Client: A phenylalanine in a helix, sharing a surface with glycine-containing loops and several glutamates, marks this site on a RimJ/RimL family protein N-acetyltransferase from Paenibacillus. The binder is a nanobody, numbered sequentially and not by an antibody scheme.

The target sequence is: MLLSYHPMKIADAEKIVTWKYENEYAMYSFSESNEDIQEMMNGEYFSVLDEMERVVGFICCGESARVPGGTSIGLYQEEGYLDIGLGLDPVLTGQKIGSVFLKQSLAFLQNHFKSSQFRLVVATFNERAIKVYERTGFKRDKEFYSKVHDEDMLFISMKLEMGTPFYSVRKAWV

The starting nanobody is: DVQLVESGGGLVQPGGSLRLSCAASESISSFYSLAWYRQGPGEQRELVAVIYWTDYTYYADSVKGRFTISRDNAKNMVYLLMSNLRPEDTAVYYCNRGSKKPWGQGTQVTVSS

Backbone model:
């Protein structure tokens, strides 16, 4: 599956806000509100399309990927990491494409922003996502609480350092 | 926490040019992105242009080729150079990062003959 990445467009945002995650993952669902659409239109979001130009996911970076509980513990004072968030269409989450989606998303971000160091935050109950991140090389970092709908939720930060990217000159020694 | 103050708006004829300025209360070199938004009468606020910490830029289709976003880290300033202005560019223009509240006062741009 070859994915393409585009600055978020309002038609794609309108589709994404209708996505419903079930059970414990319902906390990841948008509210279909105009405020959620306006956030996705803030310049820090990208829609992810398949070869048939269907929206299969989104990614975000920077301020939009940050979580208040992380700010409270000083997580974001450690500079040099691009903060990222990712979302896959609920219909696709059980089809083992999470690794492909993540790897292509990282390649896009590395090429687009010239970053090789990434940081994300994930709720600790989301064992499926954590396993995908670990298989891709993310390492667990810090646990912290952040409020979701007025309740404390436990999160973990994870970090990835990918080696020298295509835009950097790598010297071979020995 | 960070205050962003917009200025440079005014009345301009169609086809004219105007430069908007955004002054930040803190160093902008630490920001992931800064963006210009606009809101016309009775309309929703919409993204106009973004500049990222890597100096990569993004423009809404309606302004692409006519507007240029830039920054000056030494002066803590972000600019929007608007060229070939049209009546539909009439709006209050806002500077912001990541759509975070509170929004500034904005600066009015009016394109009218």
């Amino acid at each position: 599956m070859l994915l393409s990445y585009h600055p978020m467009k309002i038609a794609d945002a309108e589709k994404i806000v209708t996505w419903k995650y079930e059970n414990e993952y319902a906390m990841y669902s948008f509210s279909e509100s105009n405020e959620d659409i306006q956030e996705m239109m803030n310049g820090e979001y990208f829609s992810v399309l398949d070869e048939m130009e269907r929206v299969v996911g989104f990614i975000c970076c920077g301020e939009s990927a940050r979580v208040p509980g992380g700010t409270s513990i000083g997580l974001y004072q450690e500079e040099g990491y691009l903060d990222i968030g990712l979302g896959l269409d609920p219909v696709l989450t059980g089809q083992k494409i999470g690794s492909v989606f993540l790897k292509q998303s990282l390649a896009f971000l590395q090429n687009h922003f010239k970053s090789s160091q990434f940081r994300l935050v994930v709720a600790t109950f989301n064992e499926r996502a954590i396993k995908v991140y670990e298989r891709t090389g993310f390492k667990r970092d810090k646990e912290f609480y952040s409020k979701v709908h007025d309740e404390d939720m436990l999160f973990i930060s994870m970090k990835l350092e990918m080696g020298t990217p295509f835009y950097s000159v790598r010297k071979a020694w020995v | 926490d960070v205050q962003l103050v917009e200025s440079g708006g005014g009345l301009v004829q169609p086809g004219g040019s105007l430069r908007l300025s955004c002054a930040a209360s803190e160093s902008i070199s630490s920001f992931y992105s800064l963006a210009w938004y606009r809101q016309g009468p009775g309309e929703q606020r919409e993204l106009v242009a973004v500049i990222y910490w890597t100096d990569y830029t993004y423009y809404a289709d309606s302004v692409k080729g006519r507007f240029t976003i830039s920054r000056d880290n030494a002066k803590n300033m972000v600019y929007l150079l608007m060229s070939n202005l049209r009546p539909e560019d009439t709006a209050v223009y806002y500077c912001n990062r990541g759509s975070k509240k509170p929004w500034g006062q904005g600066t009015q741009v009016t394109v009218s003959s």

Consultant: All structures and binding outcomes here are computed, not measured. That phenylalanine is target F113, and the binder's CDR2 loop meets it with Y52, W53 and T54. CDR1 reaches target E44 and L82, CDR3 reaches target E63, and the framework rests against target N42.

Client: Imagine the binder with only Y52R and Y56I, both in CDR2. How does its affinity compare?

Consultant: It is predicted to be far lower. Binder Y52 hydrogen-bonds to the target's G43 backbone and lies against F113, while binder Y56 leans on target H112. The variant cannot be placed reliably. Losing aromatic packing is a plausible cause, but neither substitution can be singled out.

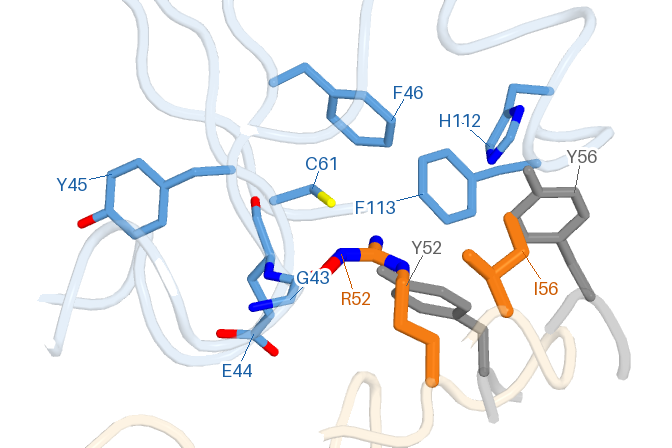
Y52R and Y56I near target G43, H112 and F113, with old side chains gray, new ones orange and target residues blue. Only one of the repeated predictions is pictured each time, with dashes for its possible hydrogen bonds; some don't hold up in repeat predictions, and the text doesn't count them.

Client: What happens to affinity with Y32V in CDR1 and G98I in CDR3?

Consultant: Predicted affinity falls sharply. Binder Y32 covers target G62 and L82 and hydrogen-bonds to D83 and the Y81 backbone; binder G98 just grazes target N42 and E44. No dependable pose emerges. Valine may be too short, or isoleucine too bulky where glycine sits.

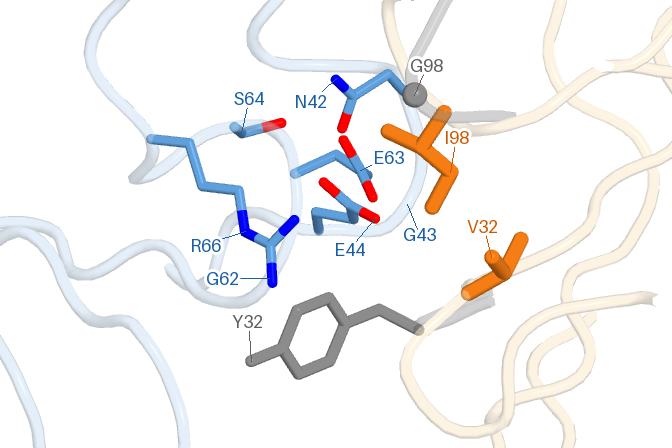
Y32V and G98I, laid onto the earlier pose, beside target N42, E44 and G62.

Client: Are S33A in CDR1 and S99G in CDR3 likely to reinforce the interaction?

Consultant: No, they are predicted to undermine it badly, leaving the binding mode uncertain. Alanine lacks the hydroxyl that lets binder S33 hydrogen-bond to target E44. Binder S99 only brushes target Q38 and N42, though glycine there could slacken the loop.

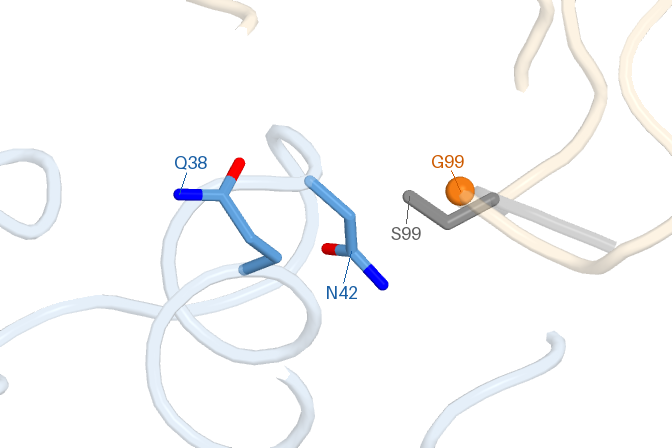
S99G with target Q38 and N42.

Client: Could Y32G with Y52R cost the binder some grip?

Consultant: Yes, the modelled grip loosens greatly, and no trustworthy arrangement remains. The pair strips away the ring against target G62 and L82 along with a ring against F113. Neither glycine nor a flexible, charged arginine seems a natural replacement on those surfaces.

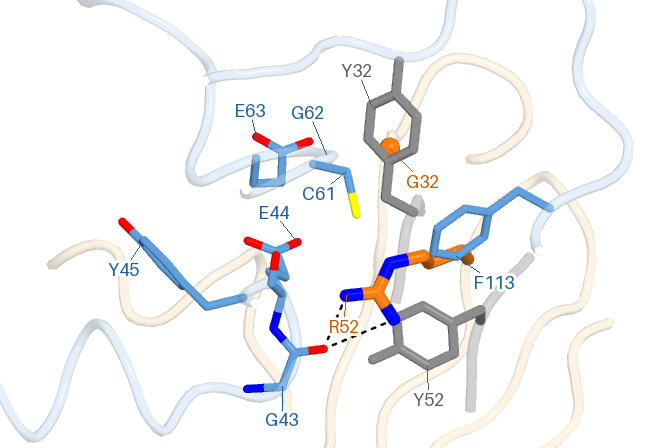
Y32G and Y52R among target G43, G62 and F113.

Client: Are Y56H and Y58L, in CDR2, likely to harm binding?

Consultant: No, they are predicted to be neutral. Binder H56 stays against target H112 and adds a hydrogen bond to it, while binder L58 keeps little of the tyrosine's packing on target P7. The framework gains contacts with target N42 and Q38. These tyrosines look replaceable, but the starting sequence remains the working design.

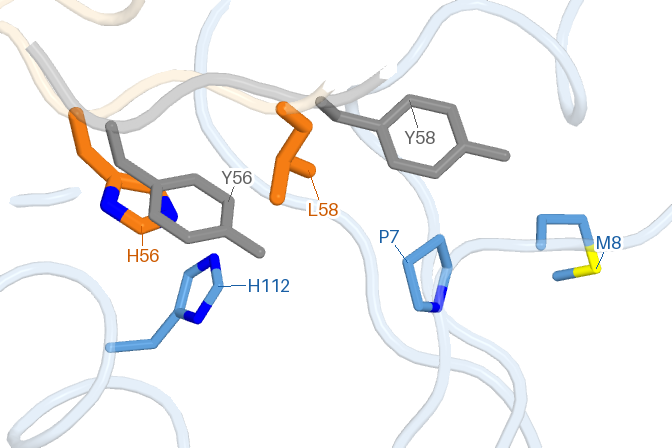
Y56H and Y58L with target P7, M8 and H112.

Client: Suppose the only difference is Y56K. How does affinity compare?

Consultant: Predicted affinity is higher, and Y56K enters the working design. Lysine lies against target H112 as tyrosine does, presumably through its hydrocarbon stem, and binder S99 gains a hydrogen bond to target N42. No salt bridge appears, so the local contacts don't really explain the gain.

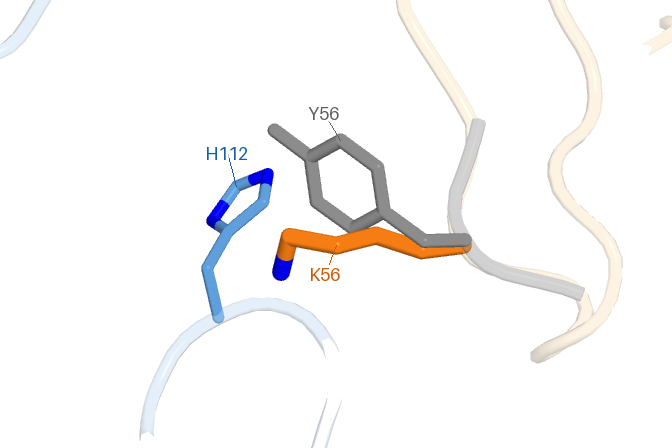
Y56K beside target H112.

Client: What does introducing Y52W and G98D do to affinity?

Consultant: It drops steeply in the prediction, with no reliable placement. Tryptophan remains aromatic but may not reproduce tyrosine's hydrogen bond to target G43. In the working design, binder G98 bonds through its backbone to target N42, and aspartate there would bring negative charge toward an acidic patch.

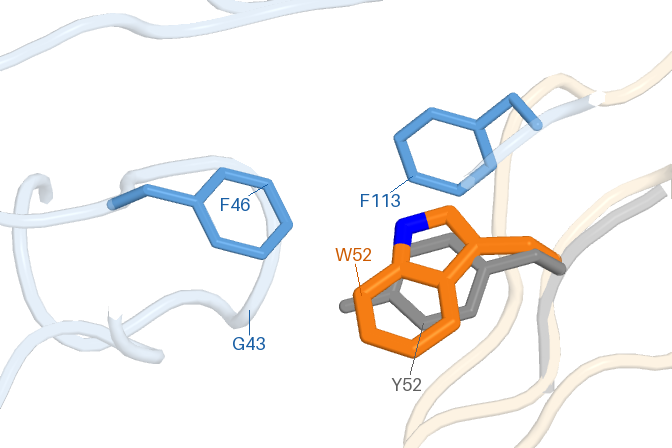
Y52W, laid onto the earlier pose, with target G43, F46 and F113.

Client: Is the interaction reinforced by Y52Q together with R97Y in CDR3?

Consultant: No, it is expected to be severely undermined, and the new contacts are unresolved. Glutamine has no ring to lay against target F113. Binder R97 forms a salt bridge with target E63, which tyrosine cannot do. This round doesn't separate those losses.

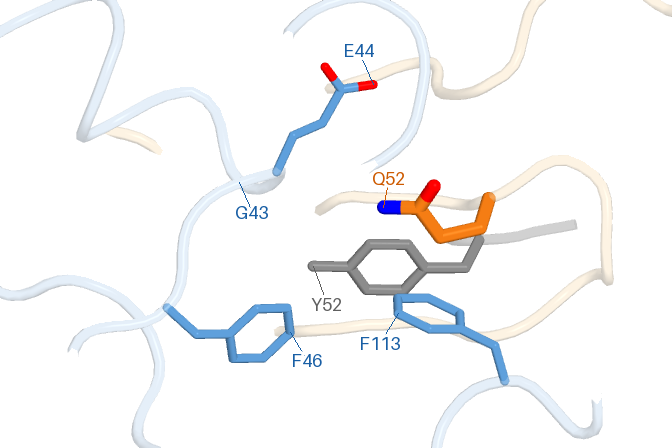
Y52Q near target G43, E44, F46 and F113.

Client: Might S33K and S99Y loosen the binder's grip?

Consultant: Yes, the computed grip is far weaker. These small binder serines hydrogen-bond to target E44 and N42, respectively. Lysine could in principle pair with glutamate, but no convincing complex forms, perhaps because there is too little room for one or both larger side chains.

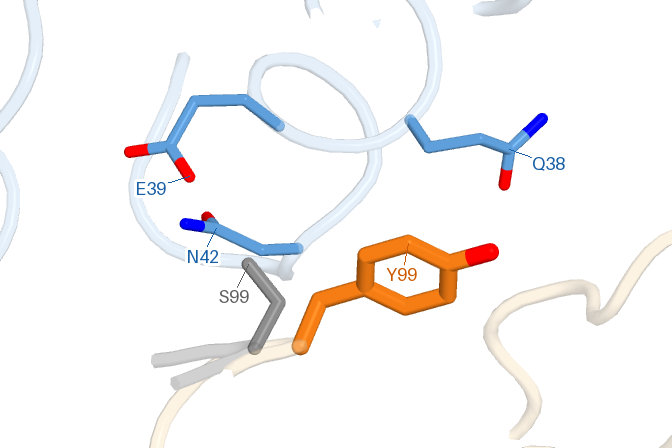
S99Y with target Q38, E39 and N42.

Client: Is S33T with G98F likely to be harmful?

Consultant: Yes, very harmful by prediction, with the pose left in doubt. Threonine keeps a hydroxyl for target E44 but adds a methyl group. Phenylalanine puts a large ring where the binder's backbone meets target N42. Crowding at either position is a reasonable guess.

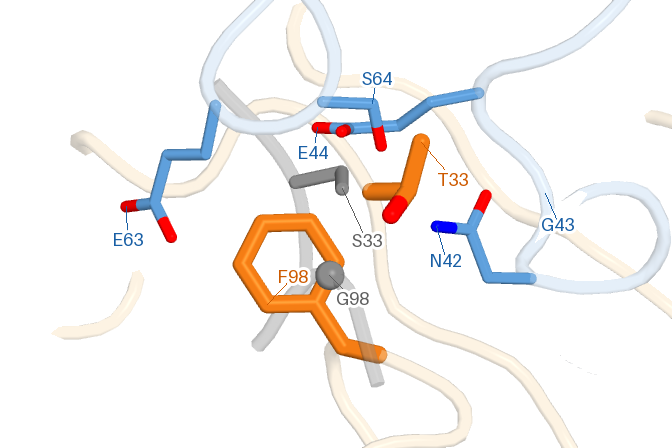
G98F and S33T among target N42, E44 and E63.

Client: Picture the working design with Y58H and R97H. Where does its affinity stand?

Consultant: It is modelled as much lower, without a credible pose. Histidine offers target P7 a smaller ring than tyrosine. It is also shorter than arginine and mostly uncharged, so it would struggle to keep the salt bridge to target E63. Whether either loss is responsible is unclear.

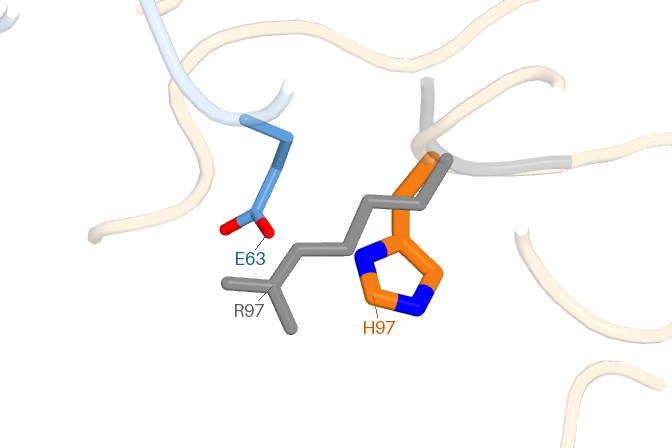
R97H, laid onto the earlier pose, beside target E63.

Client: What happens to affinity with K100R alone, in CDR3?

Consultant: Predicted affinity falls. Lysine's salt bridge with target E63 gives way to arginine lying against that residue and hydrogen-bonding to its backbone. Binder S99 also loses its bond to target N42. In this setting, keeping the charge apparently doesn't preserve the pairing.

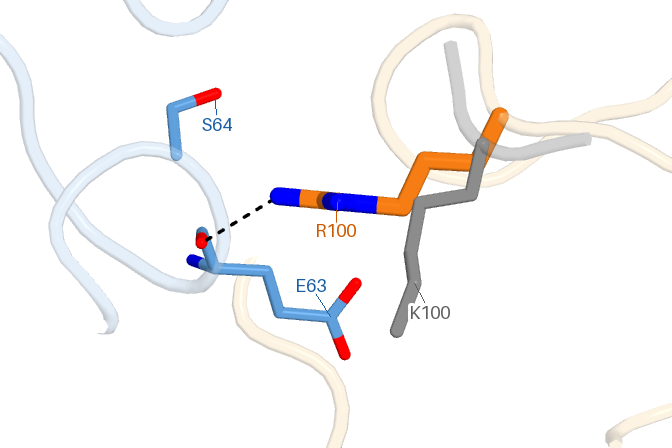
K100R with target E63 and S64.

Client: Is Y58N likely to reinforce the interaction?

Consultant: No, the prediction leaves it about as it is, so the working design stays. Asparagine only skims target P7, where tyrosine makes fuller contact. That suggests the ring contributes little.

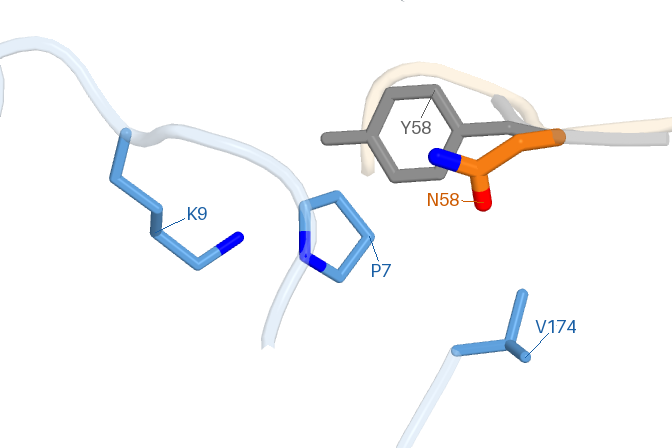
Y58N near target P7, K9 and V174.

Client: Could Y32F combined with K100R cost some grip?

Consultant: No, the predicted grip tightens, and both join the working design. Binder F32 gives up tyrosine's hydrogen bonds to target Y81 and D83, but its packing extends beyond G62 and L82 to E44, C61 and F113. Binder R100 now forms salt bridges with target E44 and E63, although the bond from binder S99 to target N42 goes. Since K100R alone does worse, Y32F probably makes the difference, perhaps by letting the ring and the arginine settle differently.

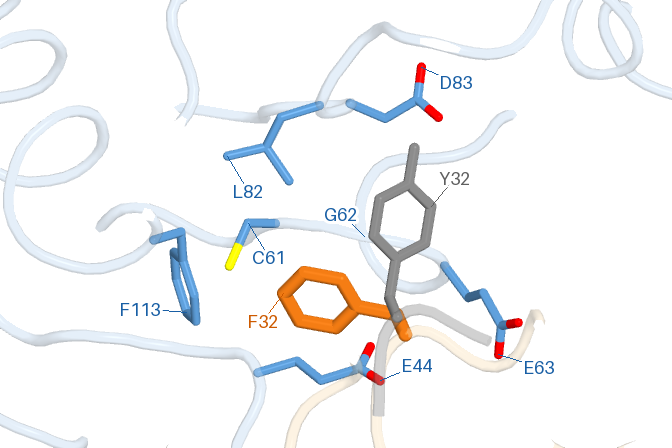
Y32F among target E44, C61, G62, L82, D83 and F113.

Client: Are F32W and Y58F likely to hurt binding?

Consultant: Yes, the predicted harm is large. Binder W32 keeps phenylalanine's partners and adds target E63, while binder F58 still rests on target P7. The contacts don't account for this. Tryptophan may fit with strain, but the round doesn't isolate it.

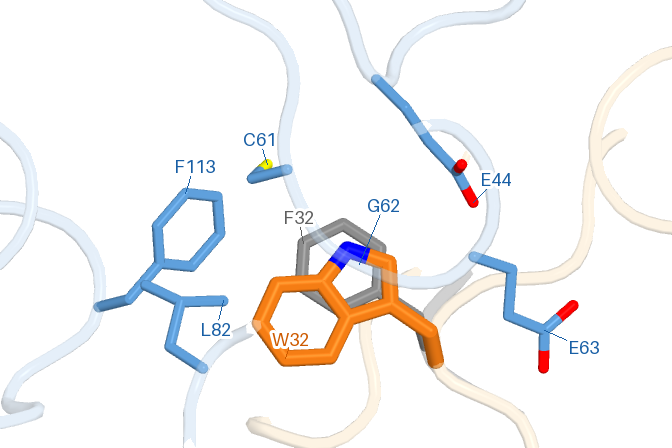
F32W with target E44, C61, G62, E63, L82 and F113.

Client: Imagine changing only CDR2, with T54S and Y58N. How does affinity compare?

Consultant: Predicted affinity is far higher, and both are carried forward. Binder T54 hardly reaches target F113, whereas serine nestles against it and hydrogen-bonds to the target's H112 backbone. Binder W53 gains a bond to the F113 backbone, and binder Y52 shifts its packing from target G43 to F46, with binder L47 now covering G43. Binder N58 keeps contact with target P7. Removing threonine's methyl may let the loop sit closer. Y58N's earlier neutrality points toward T54S, though that comparison involves a different working design.

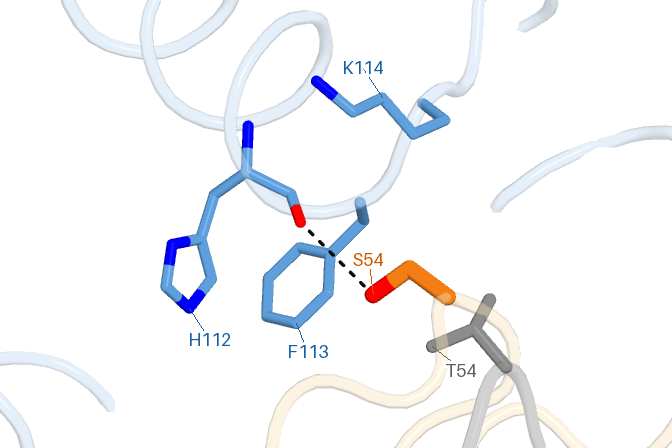
T54S beside target H112, F113 and K114.

Client: What happens to affinity when R97I is introduced?

Consultant: It holds steady in the prediction, and the working design keeps R97. Isoleucine still touches target E63, losing the salt bridge but also the nearby like charge with target R66. Binder R100 switches its salt bridge from target E39 to E63, itself approaching R66. Binder S99 gains a hydrogen bond to target E39, while binder G98 loses its bond to target N42 and binder L47 leaves target G43. These exchanges seem to cancel.

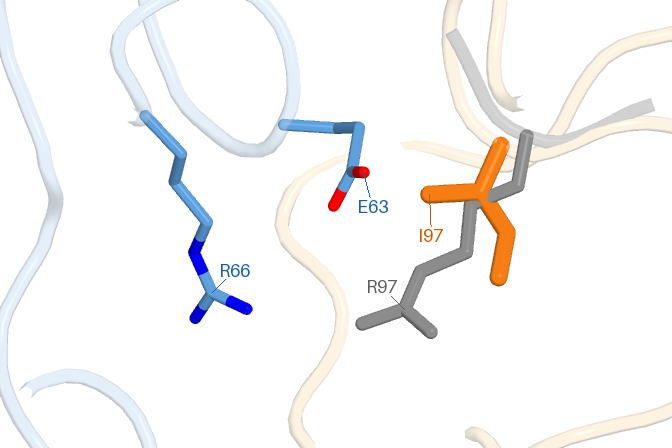
R97I with target E63 and R66.

Client: Which design is best overall?

Consultant: The one carrying Y32F, T54S, Y56K, Y58N and K100R. It is predicted to bind far better than the start, with a confidently modelled interface.

Its sequence is: DVQLVESGGGLVQPGGSLRLSCAASESISSFFSLAWYRQGPGEQRELVAVIYWSDKTNYADSVKGRFTISRDNAKNMVYLLMSNLRPEDTAVYYCNRGSRKPWGQGTQVTVSS

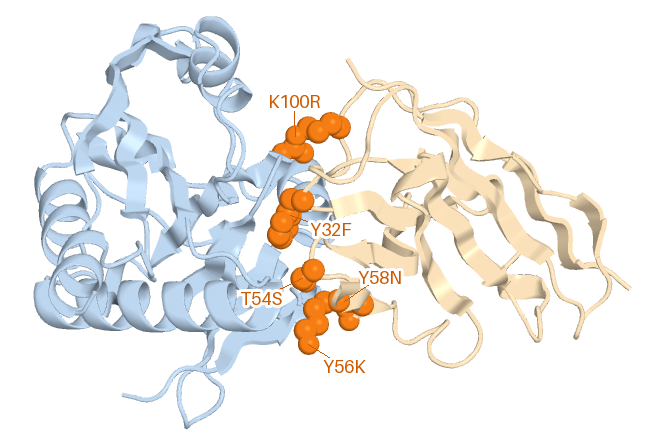
The final complex, with the target pale blue, the binder pale orange and side chains that differ from the start as orange spheres.

Client: So what does this target want from a binder?

Consultant: The predictions favor aromatic side chains around target F113 and L82, supplied by binder F32, Y52 and W53, with a small S54 reaching the target's H112 backbone. They also favor keeping binder S33, G98 and S99 small and able to hydrogen-bond at target E44 and N42, supported by framework Y37 and L47.

Lysine suits binder position 56, and position 58 needs no ring. Positive CDR3 side chains complement target E39 and E63, although isoleucine can stand in for R97, and R100 is favored only alongside F32.

The predictions discourage replacing binder Y52, putting a small residue or tryptophan at 32, or adding bulk at 33, 98 and 99. Those warnings all come from paired substitutions, so each one's individual share remains uncertain.